Client: The target is an archease domain-containing protein from Thermosipho: MYREIDHTADIAFEIVNDTFLGLLEDILKIIHDTYKVENINCNIAKVQEYDIKENEDGVFDIVNDWIAAIELGYFPVKIEKDKKYKTTFCSYSKIEGETFKALTYHNLKIEKKANKLSIKVVFDI

The starting nanobody, numbered sequentially like the target, is: QLQLVESGGGLVQAGGSMRLSCAASRNISKYIFGWHRQAPGKQRELVAKIKGKFTIYADSVKGRFTISRDNTKNTVYLQMNSLKVEDTAVYYCAASLGGSDPEYWGQGTQVTVSS

Modelled complex:
């Protein structure tokens, strides 16, 4: 007797930027370039604020909130920092193509070299 | 294979509060959960959804109902405050691993709001 078991595929990106916000903006751009989203409607919008530290856990929490929101019909269009980090989401009608299931902790580490920050992000697909 | 069991329903006076629970048979961290309800003679409707910490609500319940989850207990909750007679329905817990439609449903729990 045999049966198929579940397994995941991964995709990884290396990101370099001057600031922590810049790292998040680049991850958001990866999502924008990966998801093929139709009929984004910013008249139907939500804003999430985050109480995070500027570390790997903060990246993990924010990015996985973006993925969760997309699964619930809200696409992240902007990340910004005022006092806190906040994401603006807009509704959408349809997504085609490849999507991410989660950002993993696998090799998730922020490194500082010279005046640059780098991070490797690994998504389950 | 995921099994969902609702509890906490019953009779409550209008203006009152009630909390529904949905116990899941396995780890729930990766699931989208929702509460749906079906009033007599009406179509089943979405009440609330949750994935991780992100939540959405039907307009008719915003500000009165709160969906939450406890991954350590594999349980999803619906806190219902300021209940109205119109909230009378069978409430169903539902779950999916992805996609827009629920894949797993509980048996439902009756909520009756009396005037």
């Amino acid at each position: 007797m045999y049966r198929e078991i579940d397994h995941t595929a991964d995709i990884a990106f290396e990101i370099v930027n001057d600031t922590f916000l810049g790292l998040l903006e680049d991850i958001l751009k990866i999502i924008h370039d990966t998801y093929k989203v139709e009929n984004i409607n910013c008249n139907i919008a939500k804003v999430q604020e985050y109480d995070i530290k500027e570390n790997e856990d903060g990246v993990f929490d924010i990015v996985n909130d973006w993925i969760a929101a997309i699964e619930l019909g809200y696409f992240p269009v902007k990340i910004e920092k005022d006092k806190k980090y906040k994401t603006t989401f807009c509704s959408y009608s349809k997504i085609e193509g490849e999507t991410f299931k989660a950002l993993t902790y696998h090799n998730l580490k922020i490194e500082k070299k010279a005046n640059k920050l780098s991070i490797k992000v690994v998504f389950d697909i | 294979q995921l099994q969902l069991v609702e509890s906490g329903g019953g009779l409550v006076q209008a203006g009152g509060s009630m909390r529904l629970s949905c116990a899941a048979s396995r780890n729930i961290s990766k699931y989208i959960f929702g509460w749906h309800r079906q009033a007599p003679g009406k179509q089943r409707e979405l009440v609330a959804k949750i994935k991780g910490k992100f939540t959405i609500y039907a307009d008719s319940v915003k500000g009165r109902f709160t969906i939450s989850r406890d991954n350590t207990k594999n349980t999803v909750y619906l806190q219902m405050n300021s209940l109205k007679v119109e909230d009378t329905a069978v409430y169903y817990c539902a779950a999916s691993l992805g996609g827009s439609d629920p894949e797993y449903w509980g048996q439902g729990t009756q909520v009756t709001v009396s005037s």

Consultant: The structures and binding outcomes here are all predictions, with no affinity measurements behind them.

Client: What does G99R in the binder's CDR3 do?

Consultant: It is predicted to boost binding. Gly99 has no steady target contact, whereas arginine reaches the target's Glu71 and Tyr92 and hydrogen-bonds to the latter. That added reach probably explains the gain, and this mutant becomes the baseline.

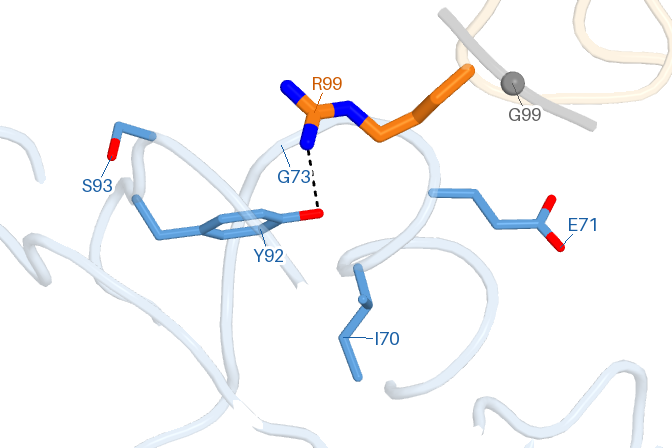
G99R near target Glu71 and Tyr92, with the old residue in gray, the new in orange and the target's in blue. Throughout, dashed lines are the polar contacts of just the one model drawn; the description keeps to bonds found in a majority of the models.

Client: And G98A, next door?

Consultant: It ranks about the same. Neither glycine nor alanine engages the target consistently here, so the baseline keeps Gly98.

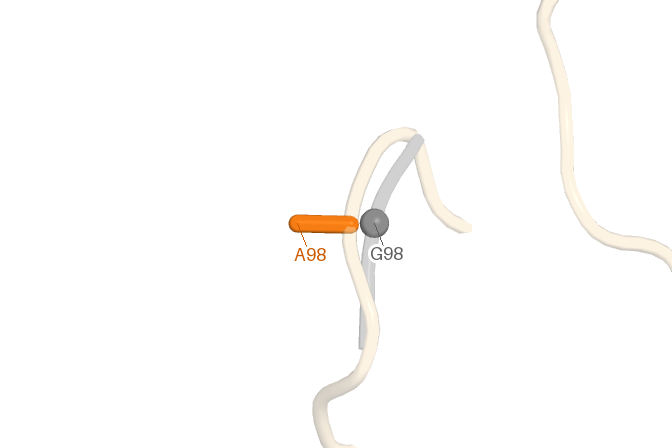
G98A, with no target residue near enough to draw.

Client: How about I32H/I50W/F54D, across CDR1 and CDR2?

Consultant: The predicted effect is strongly negative, and the mutant cannot be placed reliably. In the baseline, Ile32 rests against target Glu71 and Leu72, Ile50 grazes Leu72, and Phe54 nestles among target Lys46, Gln48, Ala69, Leu72, Tyr74 and Phe89. Aspartate seems ill suited to that largely nonpolar patch, but any of the mutations could contribute.

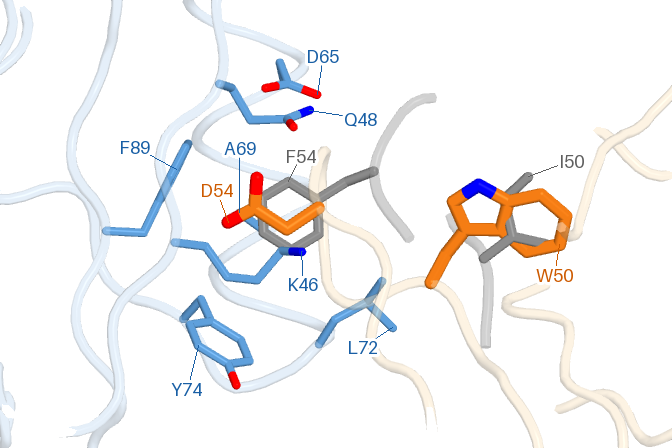
F54D and I50W overlaid on the baseline pose, near target Leu72, Tyr74 and Phe89.

Client: What happens with F54E alone?

Consultant: It ranks far worse, with no dependable binding arrangement. The phenylalanine ring bridges helix and strand residues of the target. Glutamate would remove that packing and probably leave a charge poorly exposed to water.

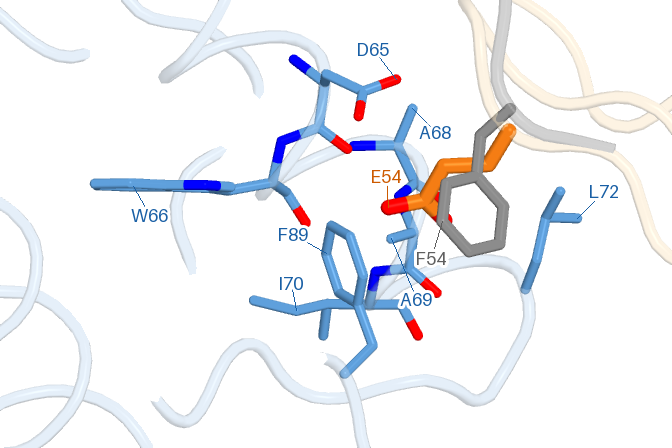
F54E overlaid on the baseline pose, near target Asp65, Ala69 and Phe89.

Client: How does I32F/K49N/R99S fare?

Consultant: It is predicted to diminish binding sharply, and its position on the target is uncertain. It enlarges Ile32, shortens CDR2's Lys49, which lies against target Leu72, and removes the arginine that reaches target Tyr92. Their separate effects cannot be untangled.

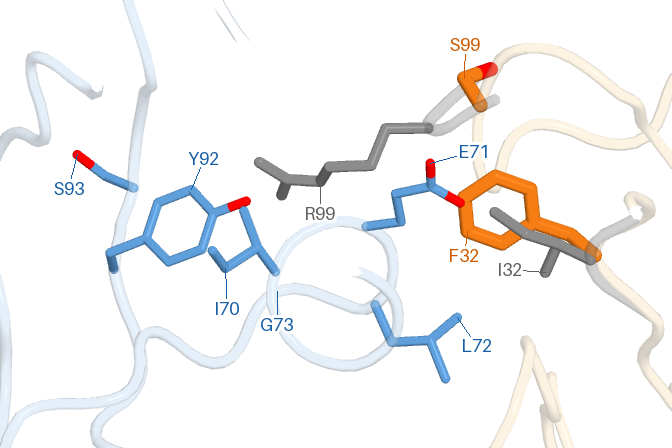
R99S and I32F overlaid on the baseline pose, near target Glu71, Leu72 and Tyr92.

Client: What about T55Y in CDR2?

Consultant: This mutant ranks worse. Thr55 makes a backbone hydrogen bond to target Lys46, while tyrosine only brushes Lys46 and Leu72. The bond from binder Arg99 to target Tyr92 also disappears, suggesting that the bulky ring shifts how the binder sits.

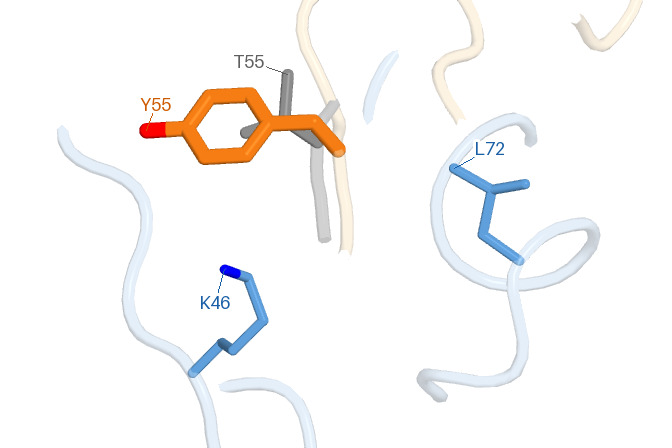
T55Y beside target Lys46 and Leu72.

Client: And K51L, in the same loop?

Consultant: The predicted effect is negative. Lys51 lies along Ala68 and Leu72 on the target's helix and forms a salt bridge with Glu71. Leucine touches the same residues but cannot pair with the charge, which is the likely cost.

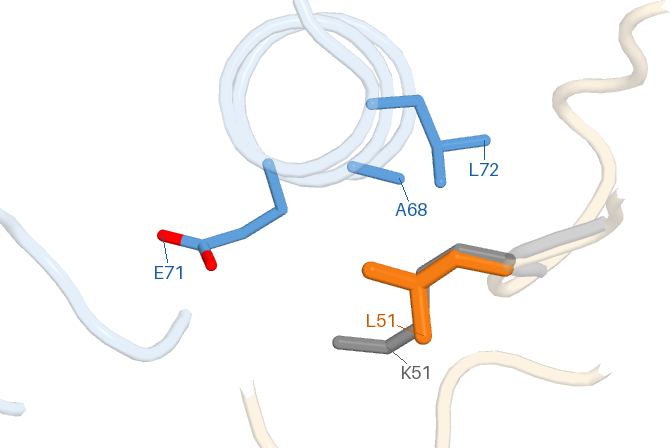
K51L beside target Ala68, Glu71 and Leu72.

Client: Where does F54W/G98V/R99D land?

Consultant: It ranks far worse and yields no trustworthy complex. Tryptophan may crowd the site Phe54 fills, valine may restrict the loop at the noncontacting Gly98, and aspartate would replace Arg99 with a negative charge near target Glu71. None can be singled out.

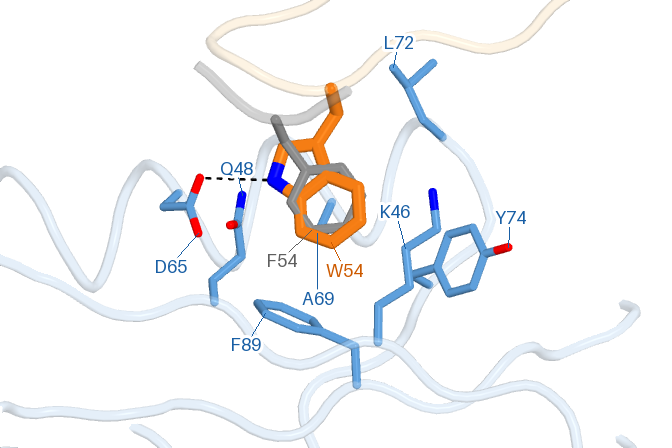
F54W among target Lys46, Leu72, Tyr74 and Phe89.

Client: What does I56V do in CDR2?

Consultant: It ranks better. Ile56 contacts target Tyr74, while valine contacts both Tyr74 and Leu72, so the smaller side chain may let the loop settle closer. The baseline now carries I56V/G99R.

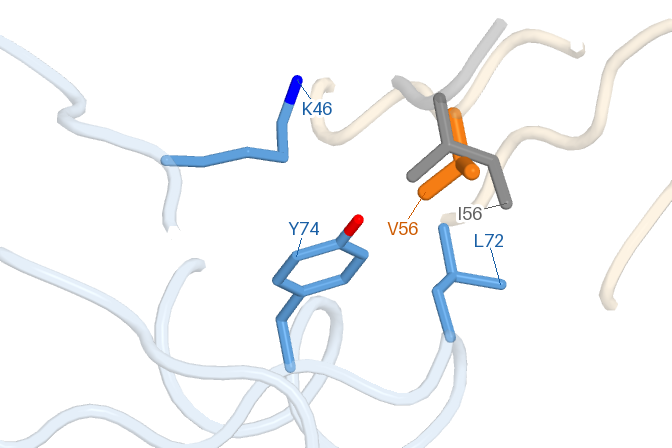
I56V beside target Lys46, Leu72 and Tyr74.

Client: And P102E in CDR3?

Consultant: The predicted effect is essentially neutral. Neither proline nor glutamate keeps hold of the target, and the baseline stays as it is.

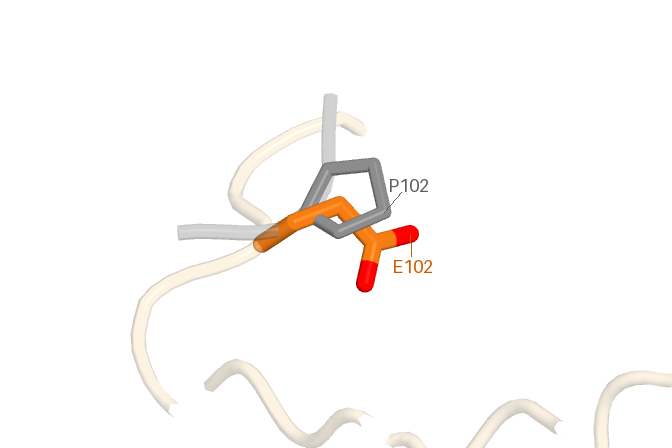
P102E, with no target residue within drawing range.

Client: How about F54R/T55W/R99V?

Consultant: That combination is predicted to diminish binding greatly, with no clear placement. It changes the ring in the nonpolar patch, the residue bonded to target Lys46, and the arginine lying against target Glu71 and Tyr92. Several losses may add up.

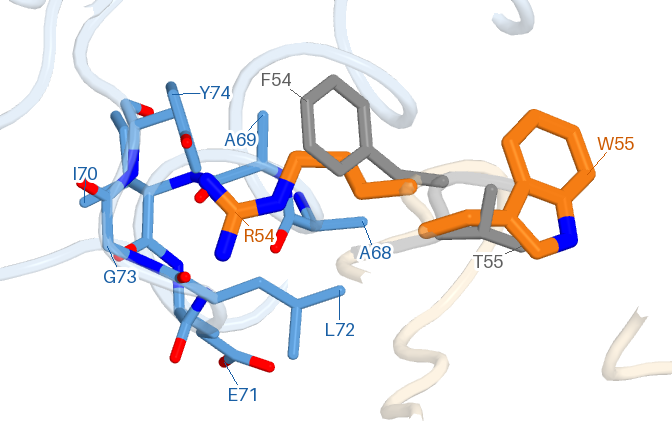
F54R and T55W overlaid on the baseline pose, near target Ala69, Leu72 and Tyr74.

Client: What comes of G98A/R99Y/P102E?

Consultant: The predicted effect is positive. Ala98 now meets target Glu71, Tyr99 leans on target Lys101 in place of arginine's Glu71 and Tyr92 contacts, and Glu102 has no steady partner. G98A and P102E are each neutral on earlier baselines, so the gain may come from tyrosine or from the combination rearranging CDR3. All three join the baseline.

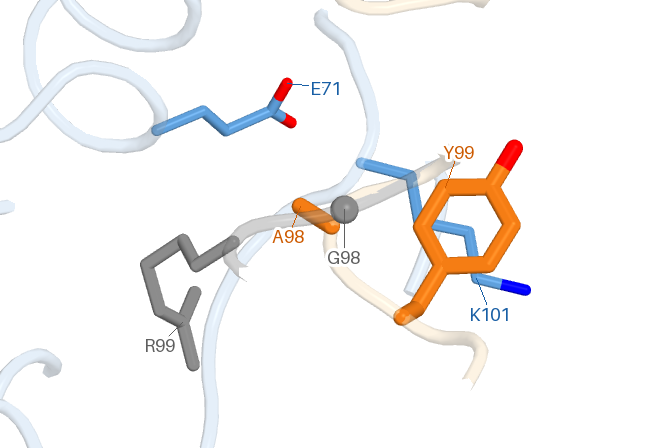
R99Y and G98A near target Glu71 and Lys101, with the old binder overlaid on the new pose.

Client: What does K51I do from there?

Consultant: It ranks far worse, and no reliable pose emerges. Like leucine, isoleucine cannot keep the salt bridge to target Glu71. Its branching near the backbone may also fit poorly, though the two mutants have different baselines.

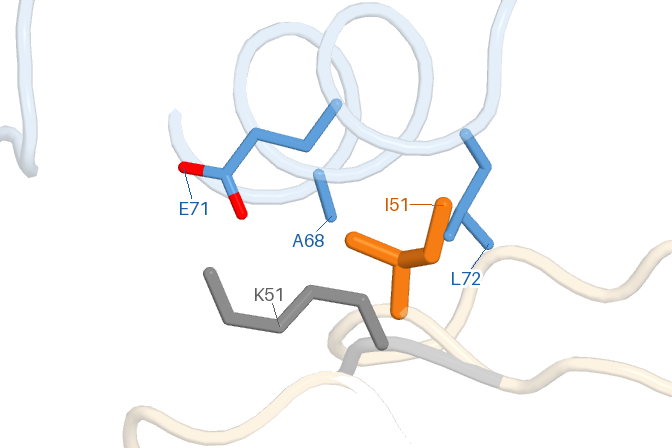
K51I overlaid on the baseline pose, near target Ala68, Glu71 and Leu72.

Client: And F54H?

Consultant: It is predicted to diminish binding severely. Histidine hydrogen-bonds to target Lys46 and Asp65 and touches Asp65, Ala68, Ala69 and Phe89, but gives up Gln48, Leu72 and Tyr74. Binder Thr55 loses its backbone bond, and Tyr99 moves from target Lys101 to target Thr99. The new polar bonds apparently cannot replace phenylalanine's hydrophobic fit.

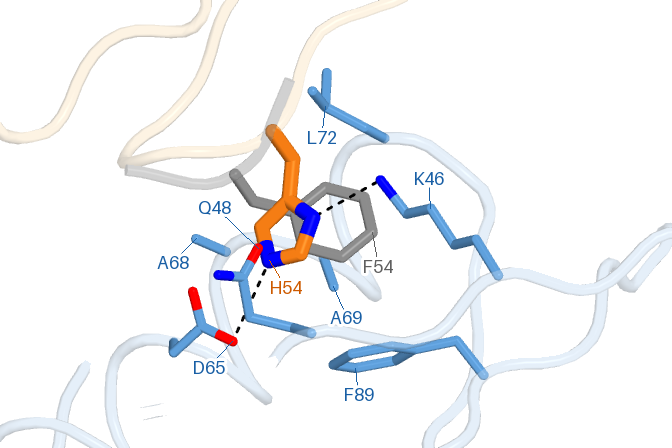
F54H among target Lys46, Asp65, Ala69 and Phe89.

Client: How does I50W do by itself?

Consultant: The predicted effect is strongly negative. Both side chains only skim target Leu72. Elsewhere, binder Val56 loses Leu72 while Lys51 gains packing against target Glu71. These small shifts do not explain so large a drop.

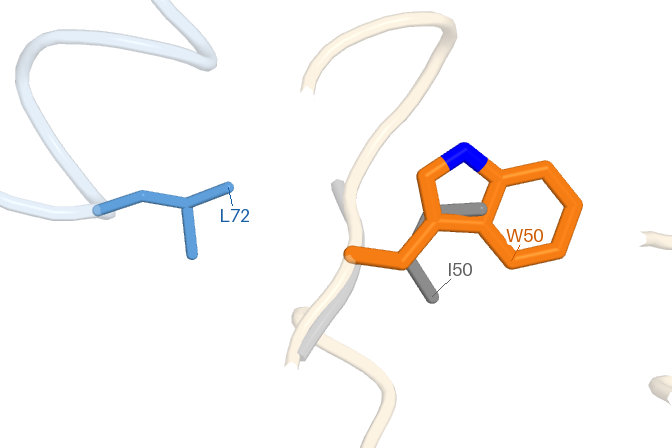
I50W beside target Leu72.

Client: What about I50D?

Consultant: It ranks far worse, leaving the complex unresolved. Since Ile50 hardly reaches target Leu72, yet both a bulky and a charged replacement fare badly, it may support the shape of CDR2 itself.

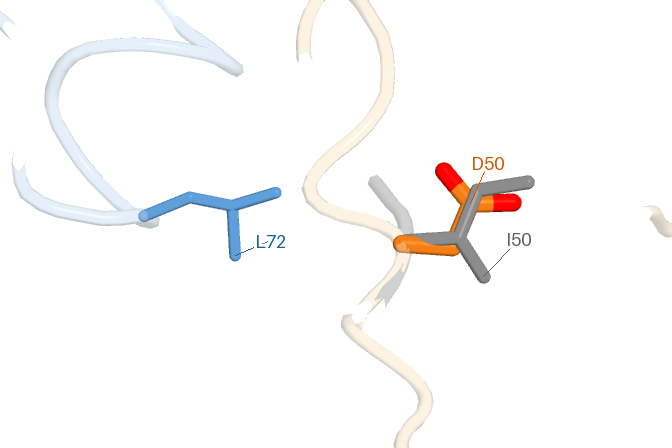
I50D overlaid on the baseline pose, near target Leu72.

Client: And K51Y/F54W/T55V?

Consultant: The predicted effect is heavily negative, with no convincing pose. Tyrosine cannot form Lys51's salt bridge, tryptophan may overfill Phe54's site, and valine may disturb the backbone bond to target Lys46. Their individual shares are unknown.

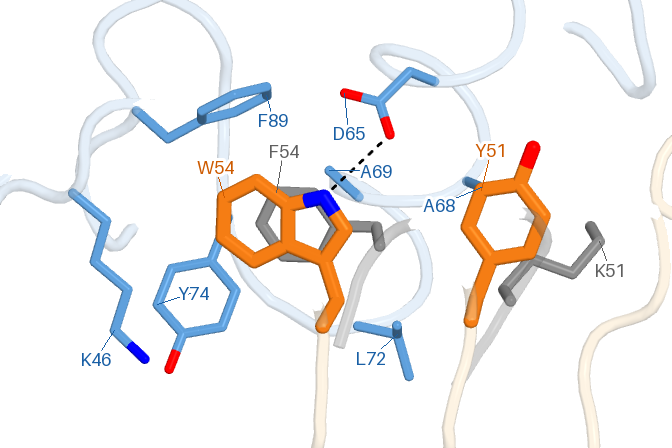
F54W and K51Y near target Ala68, Leu72, Tyr74 and Phe89.

Client: What happens with K49F?

Consultant: It is predicted to diminish binding greatly, and the binder's placement becomes uncertain. Lys49 lies against target Leu72, presumably through its flexible carbon chain, and a rigid ring may not fit that space.

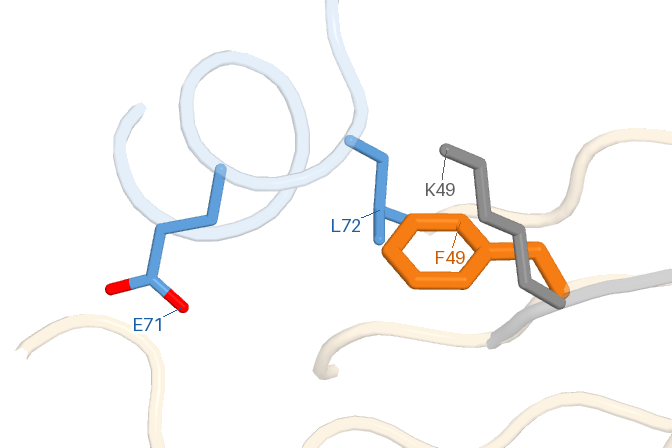
K49F overlaid on the baseline pose, near target Glu71 and Leu72.

Client: Which design is best overall?

Consultant: The one carrying I56V/G98A/G99Y/P102E relative to the start. It ranks far better than the starting nanobody, and its interface is predicted with confidence: QLQLVESGGGLVQAGGSMRLSCAASRNISKYIFGWHRQAPGKQRELVAKIKGKFTVYADSVKGRFTISRDNTKNTVYLQMNSLKVEDTAVYYCAASLAYSDEEYWGQGTQVTVSS

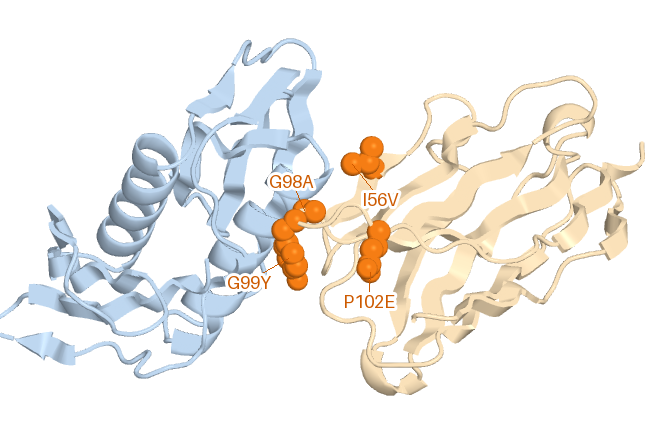
The final complex, with the target in pale blue, the binder in pale orange and the I56V/G98A/G99Y/P102E side chains as orange spheres.

Client: So what does this target want from a binder?

Consultant: The predictions favor an interface carried by CDR2 around target Leu72, which the binder's Ile32, Lys49, Lys51, Phe54 and Val56 all touch. They favor phenylalanine at 54 for the nonpolar patch between helix and strands, lysine at 51 to pair with target Glu71, and threonine at 55 with its backbone bond to target Lys46. Compact valine is preferred at 56, with Lys49 and Ile50 retained. In CDR3, Ala98 against target Glu71 and Tyr99 against target Lys101 are favored as a set with Glu102.

The predictions argue against charged or polar replacements at 54, aliphatic substitutes for Lys51, aspartate at 50, and bulky rings at 49, 50 or 55.